Nanobody mutations against Pandoraea glyoxylate/hydroxypyruvate reductase B

The target was glyoxylate/hydroxypyruvate reductase B from Pandoraea.

Target sequence: MKLALAGLRRHRVVVTQPLDDAAIERLDRFFDVALCSHDGQMTRDALIEQLRPAAAALVGEGDIIDAQMLDGLDVLQAVCCLTPSEPHMDIEAMTRAGVRAMSSPDAGRAVENLVAAFGFGRLGGHPPDLLNPELLCDCCSF

Starting nanobody, numbered sequentially along the chain: QVQLQESGGGLVQPGGSLRLSCAASGTISGLEVAGWYRQAPGKERELVASIFDSGSTNYAESVEGRFTISRDNVKNTLYLQMNSLKPEDTAMYYCRDFYSESWGQGTQVTVSS

Predicted starting complex, target first:
Amino acid sequence: MKLALAGLRRHRVVVTQPLDDAAIERLDRFFDVALCSHDGQMTRDALIEQLRPAAAALVGEGDIIDAQMLDGLDVLQAVCCLTPSEPHMDIEAMTRAGVRAMSSPDAGRAVENLVAAFGFGRLGGHPPDLLNPELLCDCCSF
Amino acid sequence: QVQLQESGGGLVQPGGSLRLSCAASGTISGLEVAGWYRQAPGKERELVASIFDSGSTNYAESVEGRFTISRDNVKNTLYLQMNSLKPEDTAMYYCRDFYSESWGQGTQVTVSS
Repeated sequence: MKLALAGLRRHRVVVTQPLDDAAIERLDRFFDVALCSHDGQMTRDALIEQLRPAAAALVGEGDIIDAQMLDGLDVLQAVCCLTPSEPHMDIEAMTRAGVRAMSSPDAGRAVENLVAAFGFGRLGGHPPDLLNPELLCDCCSF
Repeated sequence: QVQLQESGGGLVQPGGSLRLSCAASGTISGLEVAGWYRQAPGKERELVASIFDSGSTNYAESVEGRFTISRDNVKNTLYLQMNSLKPEDTAMYYCRDFYSESWGQGTQVTVSS
């Protein structure tokens, strides 16, 4: 079947970071992309509301992913943090919630992590920068 | 807002230990999700340890197994226990409260060879 799978809903990805056109185009091949890079940092409440319908997110250092936030997010499956340093994400809480956690300092690589997390692209279900590999083993990548 | 004050830095020999403290005060509780950063001269500030509302912790690879972040919720104080210190750990160390995005003024750690 074609990737777009005519008539099927694509997973929504929320992007809080500015991305160049090539990175956006890459995501748009596989996802329904919600670009949420506003003037300044998105507030925590606004981020939570954007993430409620989202299966994935590409976030930055100012976007704290913690247990409180995850409590209200039922459909989220993967988050990649675009950061040159350690991500501001609660990896243990994400693992308990079934959310794959990834991190990269490079936007192109961050996008490839998300593409791979959903079973797309050359890496087929094996995100290169996965921080909680426990979540690979129980099922086939999709 | 939240005001943060670090203490506990100093000069130590390689292999030594230091314990940093960060006291939070202000109109709201701080340090529910918080971390320690460091900045060496000429380098960018980097996150070395974080602690979350769940109590989970993350560490930079360069400090894993040597540093321990902890929090005393009664005293509203964040700690960084630094063991097996190396000259590469020499930096100004900063406490940050992630929710308020507040920073402390920093405390210097110097590991002389």

All structures and binding effects here were predicted by computation, and none was measured.

Trial 1. With the starting design as the baseline, S56A lowered predicted affinity. In CDR2, S56 had hydrogen-bonded to the target's D90 and E92. Alanine has no hydroxyl to offer these carboxylates, which may explain why the variant could not be placed reliably. Serine stayed.

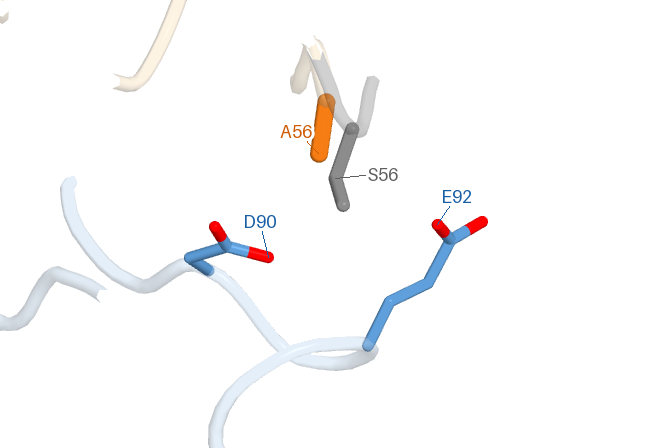
S56A near target D90 and E92, with the old side chain gray, the new one orange and target residues blue. Here and below, any dashes link polar atoms that lie close in one sampled model; some don't hold up in repeat predictions, and the text doesn't count them.

Trial 2. S54T with N58I, both in CDR2, was predicted to benefit binding relative to the start. T54 preserved the hydrogen bond to target D90, while I58 traded a bond to the target's M89 backbone for packing against its H88. That histidine also switched hydrogen-bond partners, from binder Y37 to S50, and binder F52 replaced D53 against target D66. A better fit around the histidine plausibly helped, though neither mutation was tested alone. This variant became the current lead.

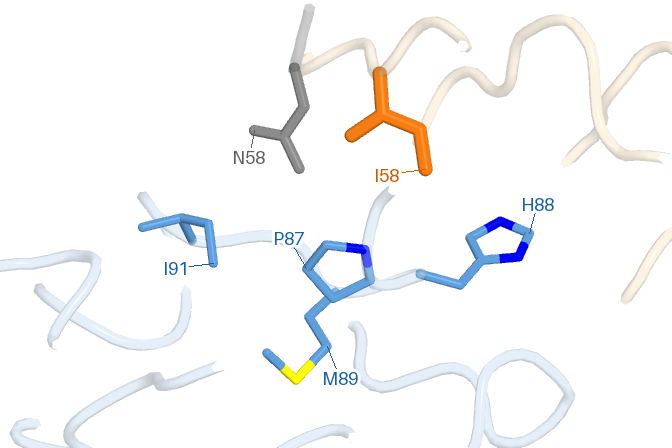
N58I beside target P87, H88 and M89.

Trial 3. The variant carrying V33R and F52Y was modelled to bind far less tightly than the current lead. V33 in CDR1 had only grazed target I64 and D66, whereas F52 in CDR2 had rested against target D66, H88, M89 and D90. No dependable binding mode emerged. Either the long arginine or the added hydroxyl may have crowded this patch.

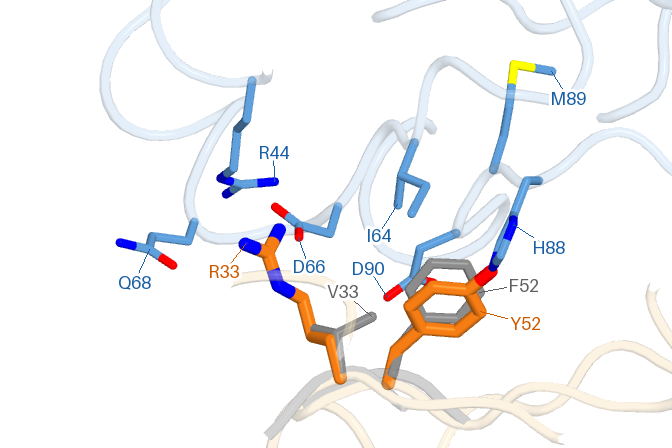
V33R and F52Y, overlaid on the earlier pose, with target I64, D66, H88 and D90.

Trial 4. Against the current lead, F52Y with D53E sharply lowered predicted affinity, leaving the docking uncertain. Binder D53 already lay near the like-charged target D90, and glutamate kept that charge on a longer arm. The recurrence of F52Y cast suspicion on its hydroxyl without isolating it.

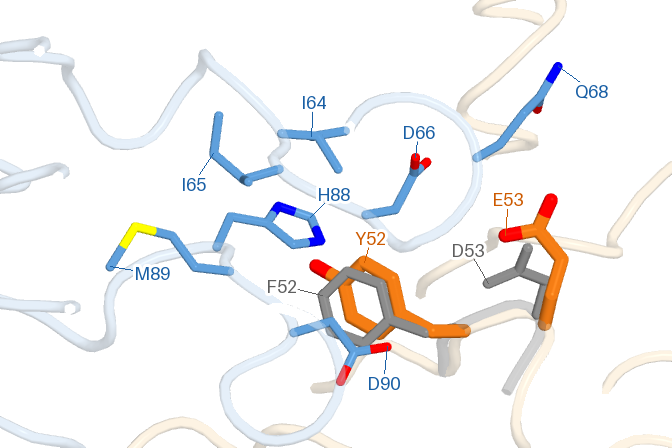
F52Y and D53E on the earlier pose, near target D66, Q68, H88 and D90.

Trial 5. S50A was predicted to be highly detrimental to binding relative to the current lead. This CDR2 serine had both touched and hydrogen-bonded to target H88, and the variant found no convincing placement. Since only a hydroxyl was removed, that bond probably helped anchor the nanobody.

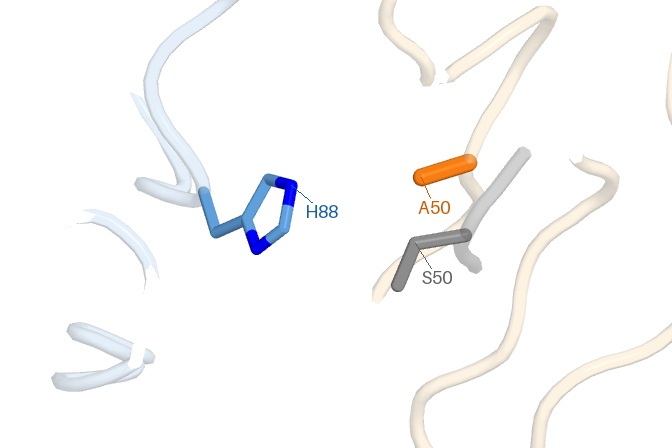
S50A beside target H88.

Trial 6. The F98N variant was computed to bind more tightly than the current lead. In CDR3, F98 had contacted target I64 and H88, and the smaller asparagine kept only I64. Binder E101 gained packing against target T43 and a hydrogen bond to the target's R44 backbone, while binder Y99 lost its bond to target D66. Removing the ring may have let the loop settle more favorably. F98N was carried forward.

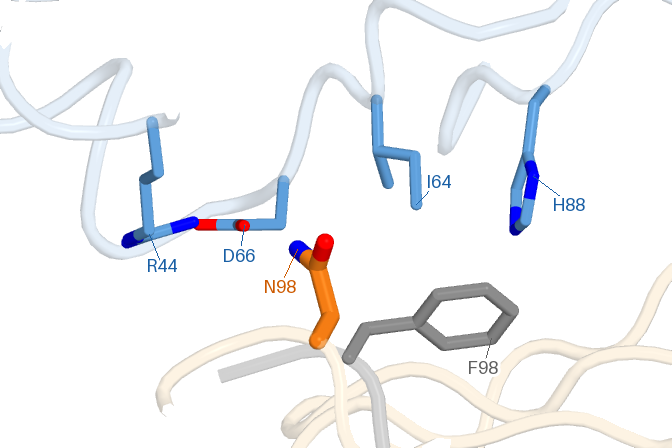
F98N among target R44, I64, D66 and H88.

Trial 7. With the current lead as the baseline, I28V and V33A together raised predicted affinity. Both shortened CDR1 side chains. Position 28 had no persistent target contact before or after, and A33 gave up the valine's packing against target D66. The contacts did not explain the gain. Both mutations were kept.

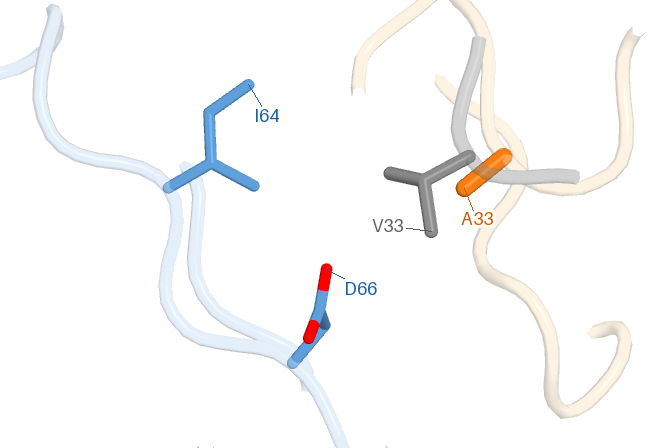
V33A with target I64 and D66.

Trial 8. Y59R with Y99F was expected to harm binding severely relative to the current lead, and gave no trustworthy complex. Y59 in CDR2 had merely brushed target E86, while Y99 in CDR3 had lain against target R44 and Q68. Phenylalanine kept the ring but lost a hydroxyl that may suit those polar neighbors, although the new arginine could also have been responsible.

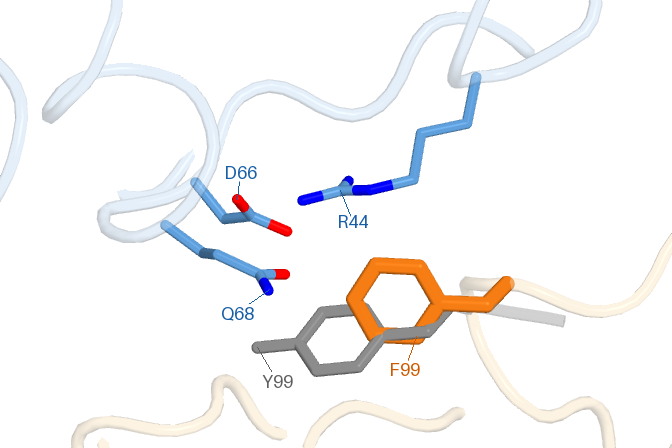
Y99F on the earlier pose, with target R44, D66 and Q68.

Trial 9. The variant with T54S and E101T was predicted to bind much less tightly than the current lead. S54 still hydrogen-bonded to target D90. In CDR3, T101 still touched target T43 but lost both the packing and the backbone bond with target R44. Elsewhere, binder I58 and Y99 lost target H88 and Q68 respectively, and binder Y37 met target E61. This suggested a shifted pose, perhaps because threonine lacked glutamate's reach.

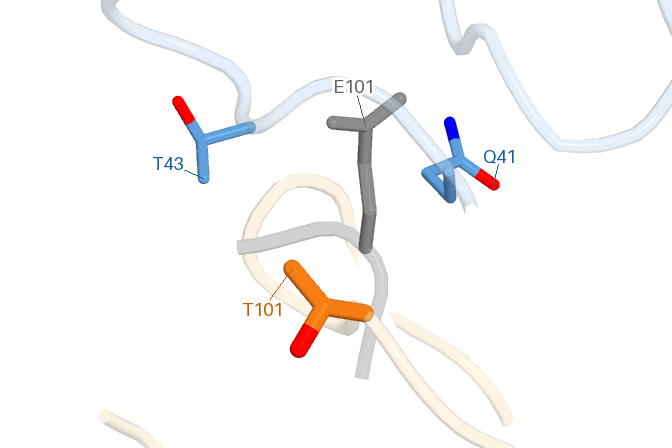
E101T near target Q41 and T43, with the old binder laid onto the new pose.

Trial 10. Compared with the current lead, T54D plus Y99Q greatly reduced computed affinity, and the binding mode was unresolved. Aspartate put a negative charge where threonine had hydrogen-bonded to the acidic target D90. Glutamine removed the ring that had lain against target R44 and Q68. Either could have caused the loss.

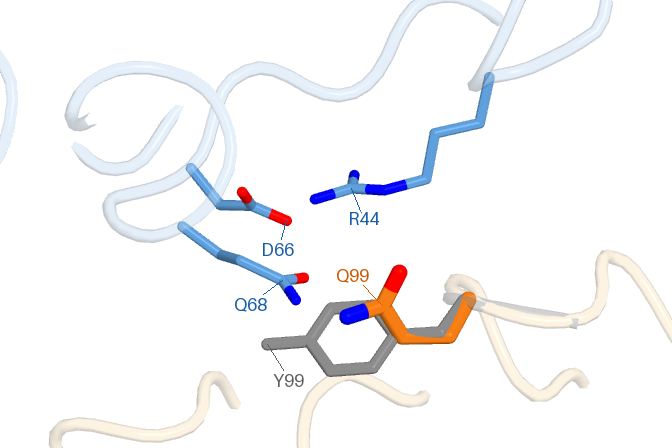
Y99Q on the earlier pose, near target R44, D66 and Q68.

Trial 11. Y59H was predicted to be roughly neutral for binding relative to the current lead. Histidine, like tyrosine, only skimmed target E86, so there was apparently little contact to gain or lose. Y59 was retained.

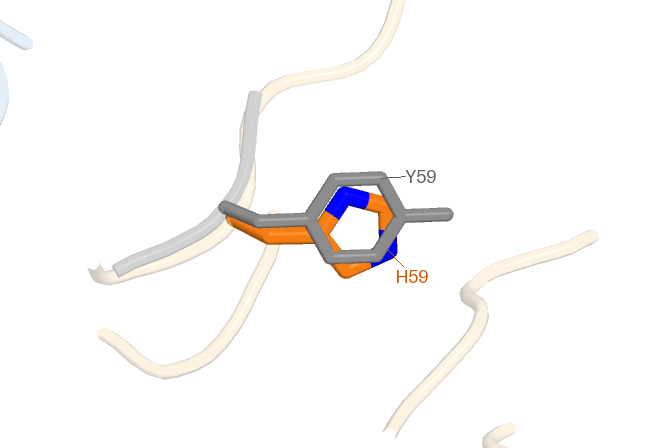
Y59H, with no target residue close enough to be drawn.

Trial 12. The variant combining N98F and E101G was modelled to bind far more weakly than the current lead, with no reliable placement. N98 had packed against target I64, and glycine removed the side chain with which E101 had engaged target T43 and R44. Earlier leads had tolerated F98, which pointed toward E101G, though the effects were not separated.

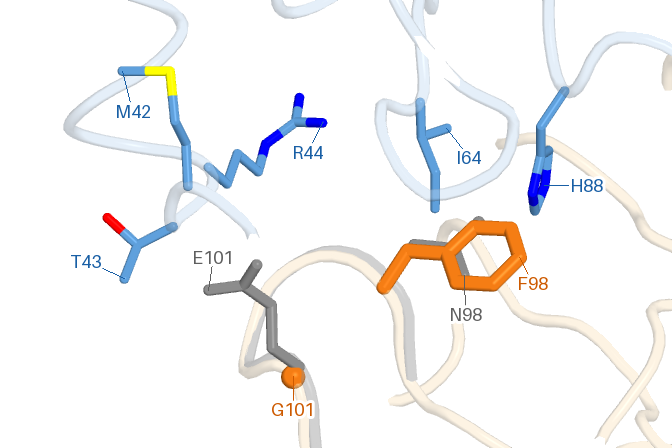
N98F and E101G on the earlier pose, with target T43, R44, I64 and H88.

Trial 13. Against the current lead, S50E with Y59W steeply lowered predicted affinity and left the pose in doubt. Glutamate brought bulk and charge to the spot where serine had bonded to target H88. Together with S50A, this suggested a need for a small hydroxyl-bearing residue, although the large tryptophan near target E86 may have contributed.

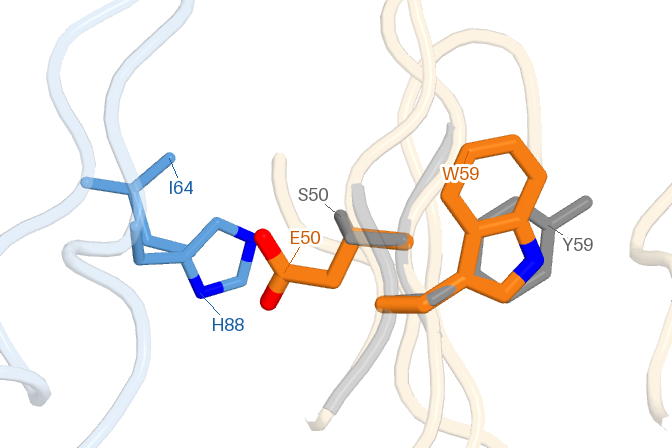
S50E and Y59W on the earlier pose, with target I64 and H88.

Trial 14. Y59R with Y99K was computed to be strongly detrimental to binding relative to the current lead. Position 59 remained in marginal contact with target E86, but K99 scarcely met target R44 and Q68, against which tyrosine had packed. Lysine offers no flat surface, and its positive charge may have been repelled by the target's arginine.

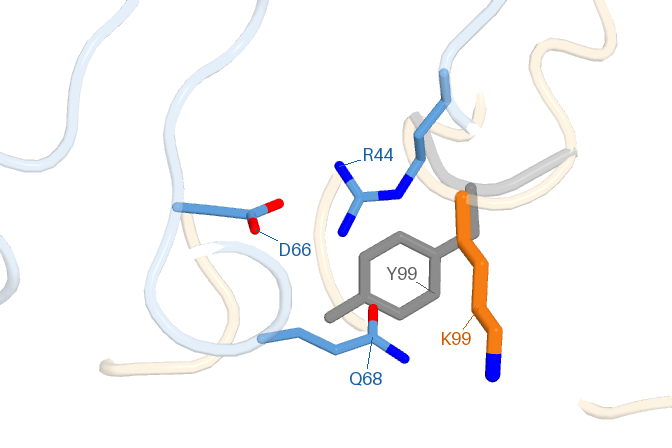
Y99K near target R44, D66 and Q68.

Trial 15. The Y99M variant was predicted to bind far less tightly than the current lead, and could not be docked with confidence. This single mutation isolated position 99. A flexible hydrophobic chain apparently could not replace tyrosine's rigid, polar-tipped ring against target R44 and Q68.

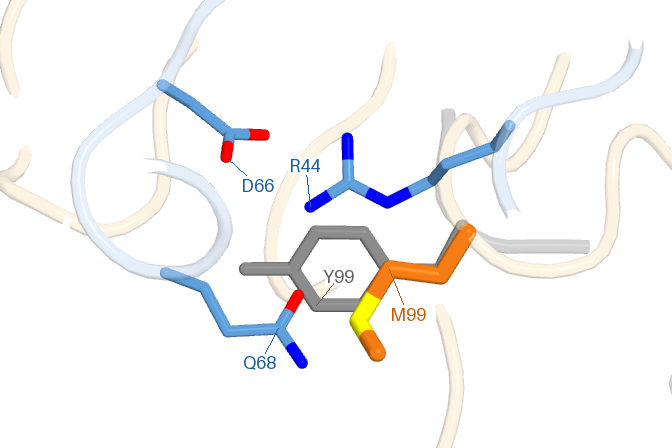
Y99M near target R44, D66 and Q68.

Trial 16. With the current lead as the baseline, F52Y plus Y99W greatly lowered expected affinity, and no clear binding mode appeared. Both residues stayed aromatic but grew, one against the target's D66 and H88 to D90, the other against its R44 and Q68. Aromatic character alone seemed insufficient at one or both positions.

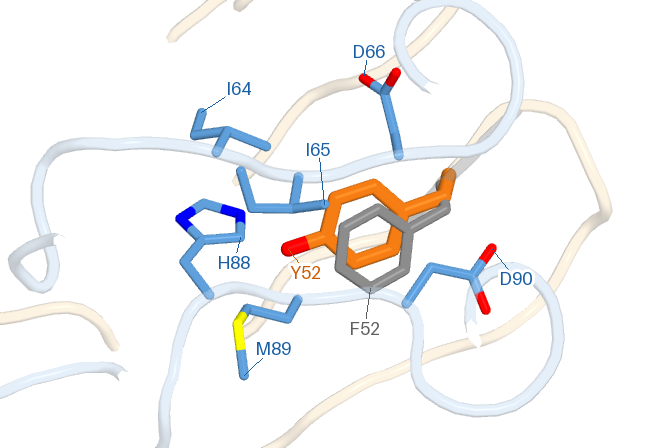
F52Y on the earlier pose, among target D66, H88, M89 and D90.

Trial 17. D53L with S56K was predicted to be very damaging to binding relative to the current lead, and yielded no credible pose. Binder D53 had hydrogen-bonded to the target's Q68 backbone, and S56 to target D90. Removing an acid and adding a base near that aspartate looked electrostatically attractive, but lost hydrogen bonds or added bulk probably outweighed any benefit.

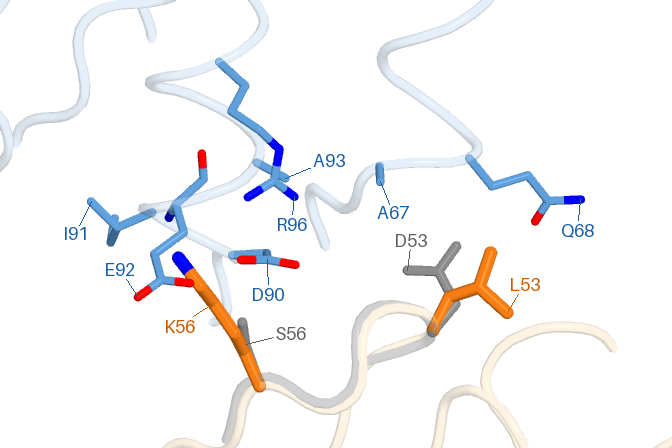
D53L and S56K on the earlier pose, near target Q68, D90 and E92.

The best design came from trial 7 and carried I28V, V33A, S54T, N58I and F98N. It was predicted to bind far better than the start, with a confidently modelled interface.

Final sequence: QVQLQESGGGLVQPGGSLRLSCAASGTVSGLEAAGWYRQAPGKERELVASIFDTGSTIYAESVEGRFTISRDNVKNTLYLQMNSLKPEDTAMYYCRDNYSESWGQGTQVTVSS

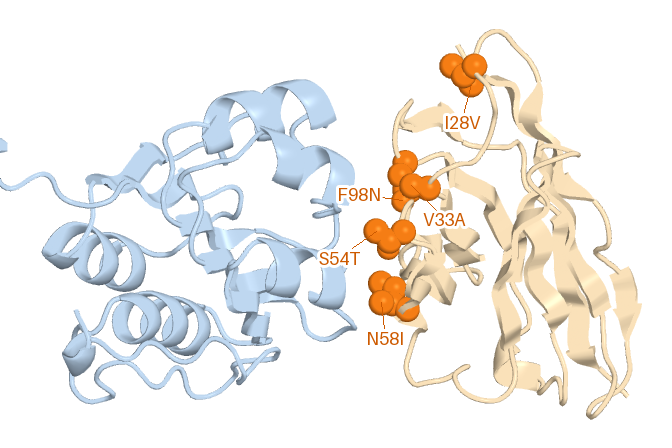
The final complex, with the target pale blue, the binder pale orange and side chains that differ from the start as orange spheres.

The predictions favored a CDR2 fitted closely to the target's loop from H88 to D90. Small hydroxyl-bearing binder residues supplied the hydrogen bonds, S50 to target H88 and both T54 and S56 to target D90. Binder F52 spanned the loop, while the hydrophobic I58 and framework L47 packed against its histidine. Binder D53 bonded to the target's Q68 backbone.

In CDR3, the predictions favored asparagine over phenylalanine at 98 beside target I64, tyrosine at 99 against target R44 and Q68, and glutamate at 101 reaching target T43 and R44. Smaller CDR1 residues at 28 and 33 were favored as a pair, and position 59 tolerated histidine. The clearest changes to avoid were removing the hydroxyl at binder position 50 or 56 and replacing Y99. Tyrosine at 52, an acid at 54 and a shorter side chain at 101 were also disfavored, though each was tested only alongside another mutation.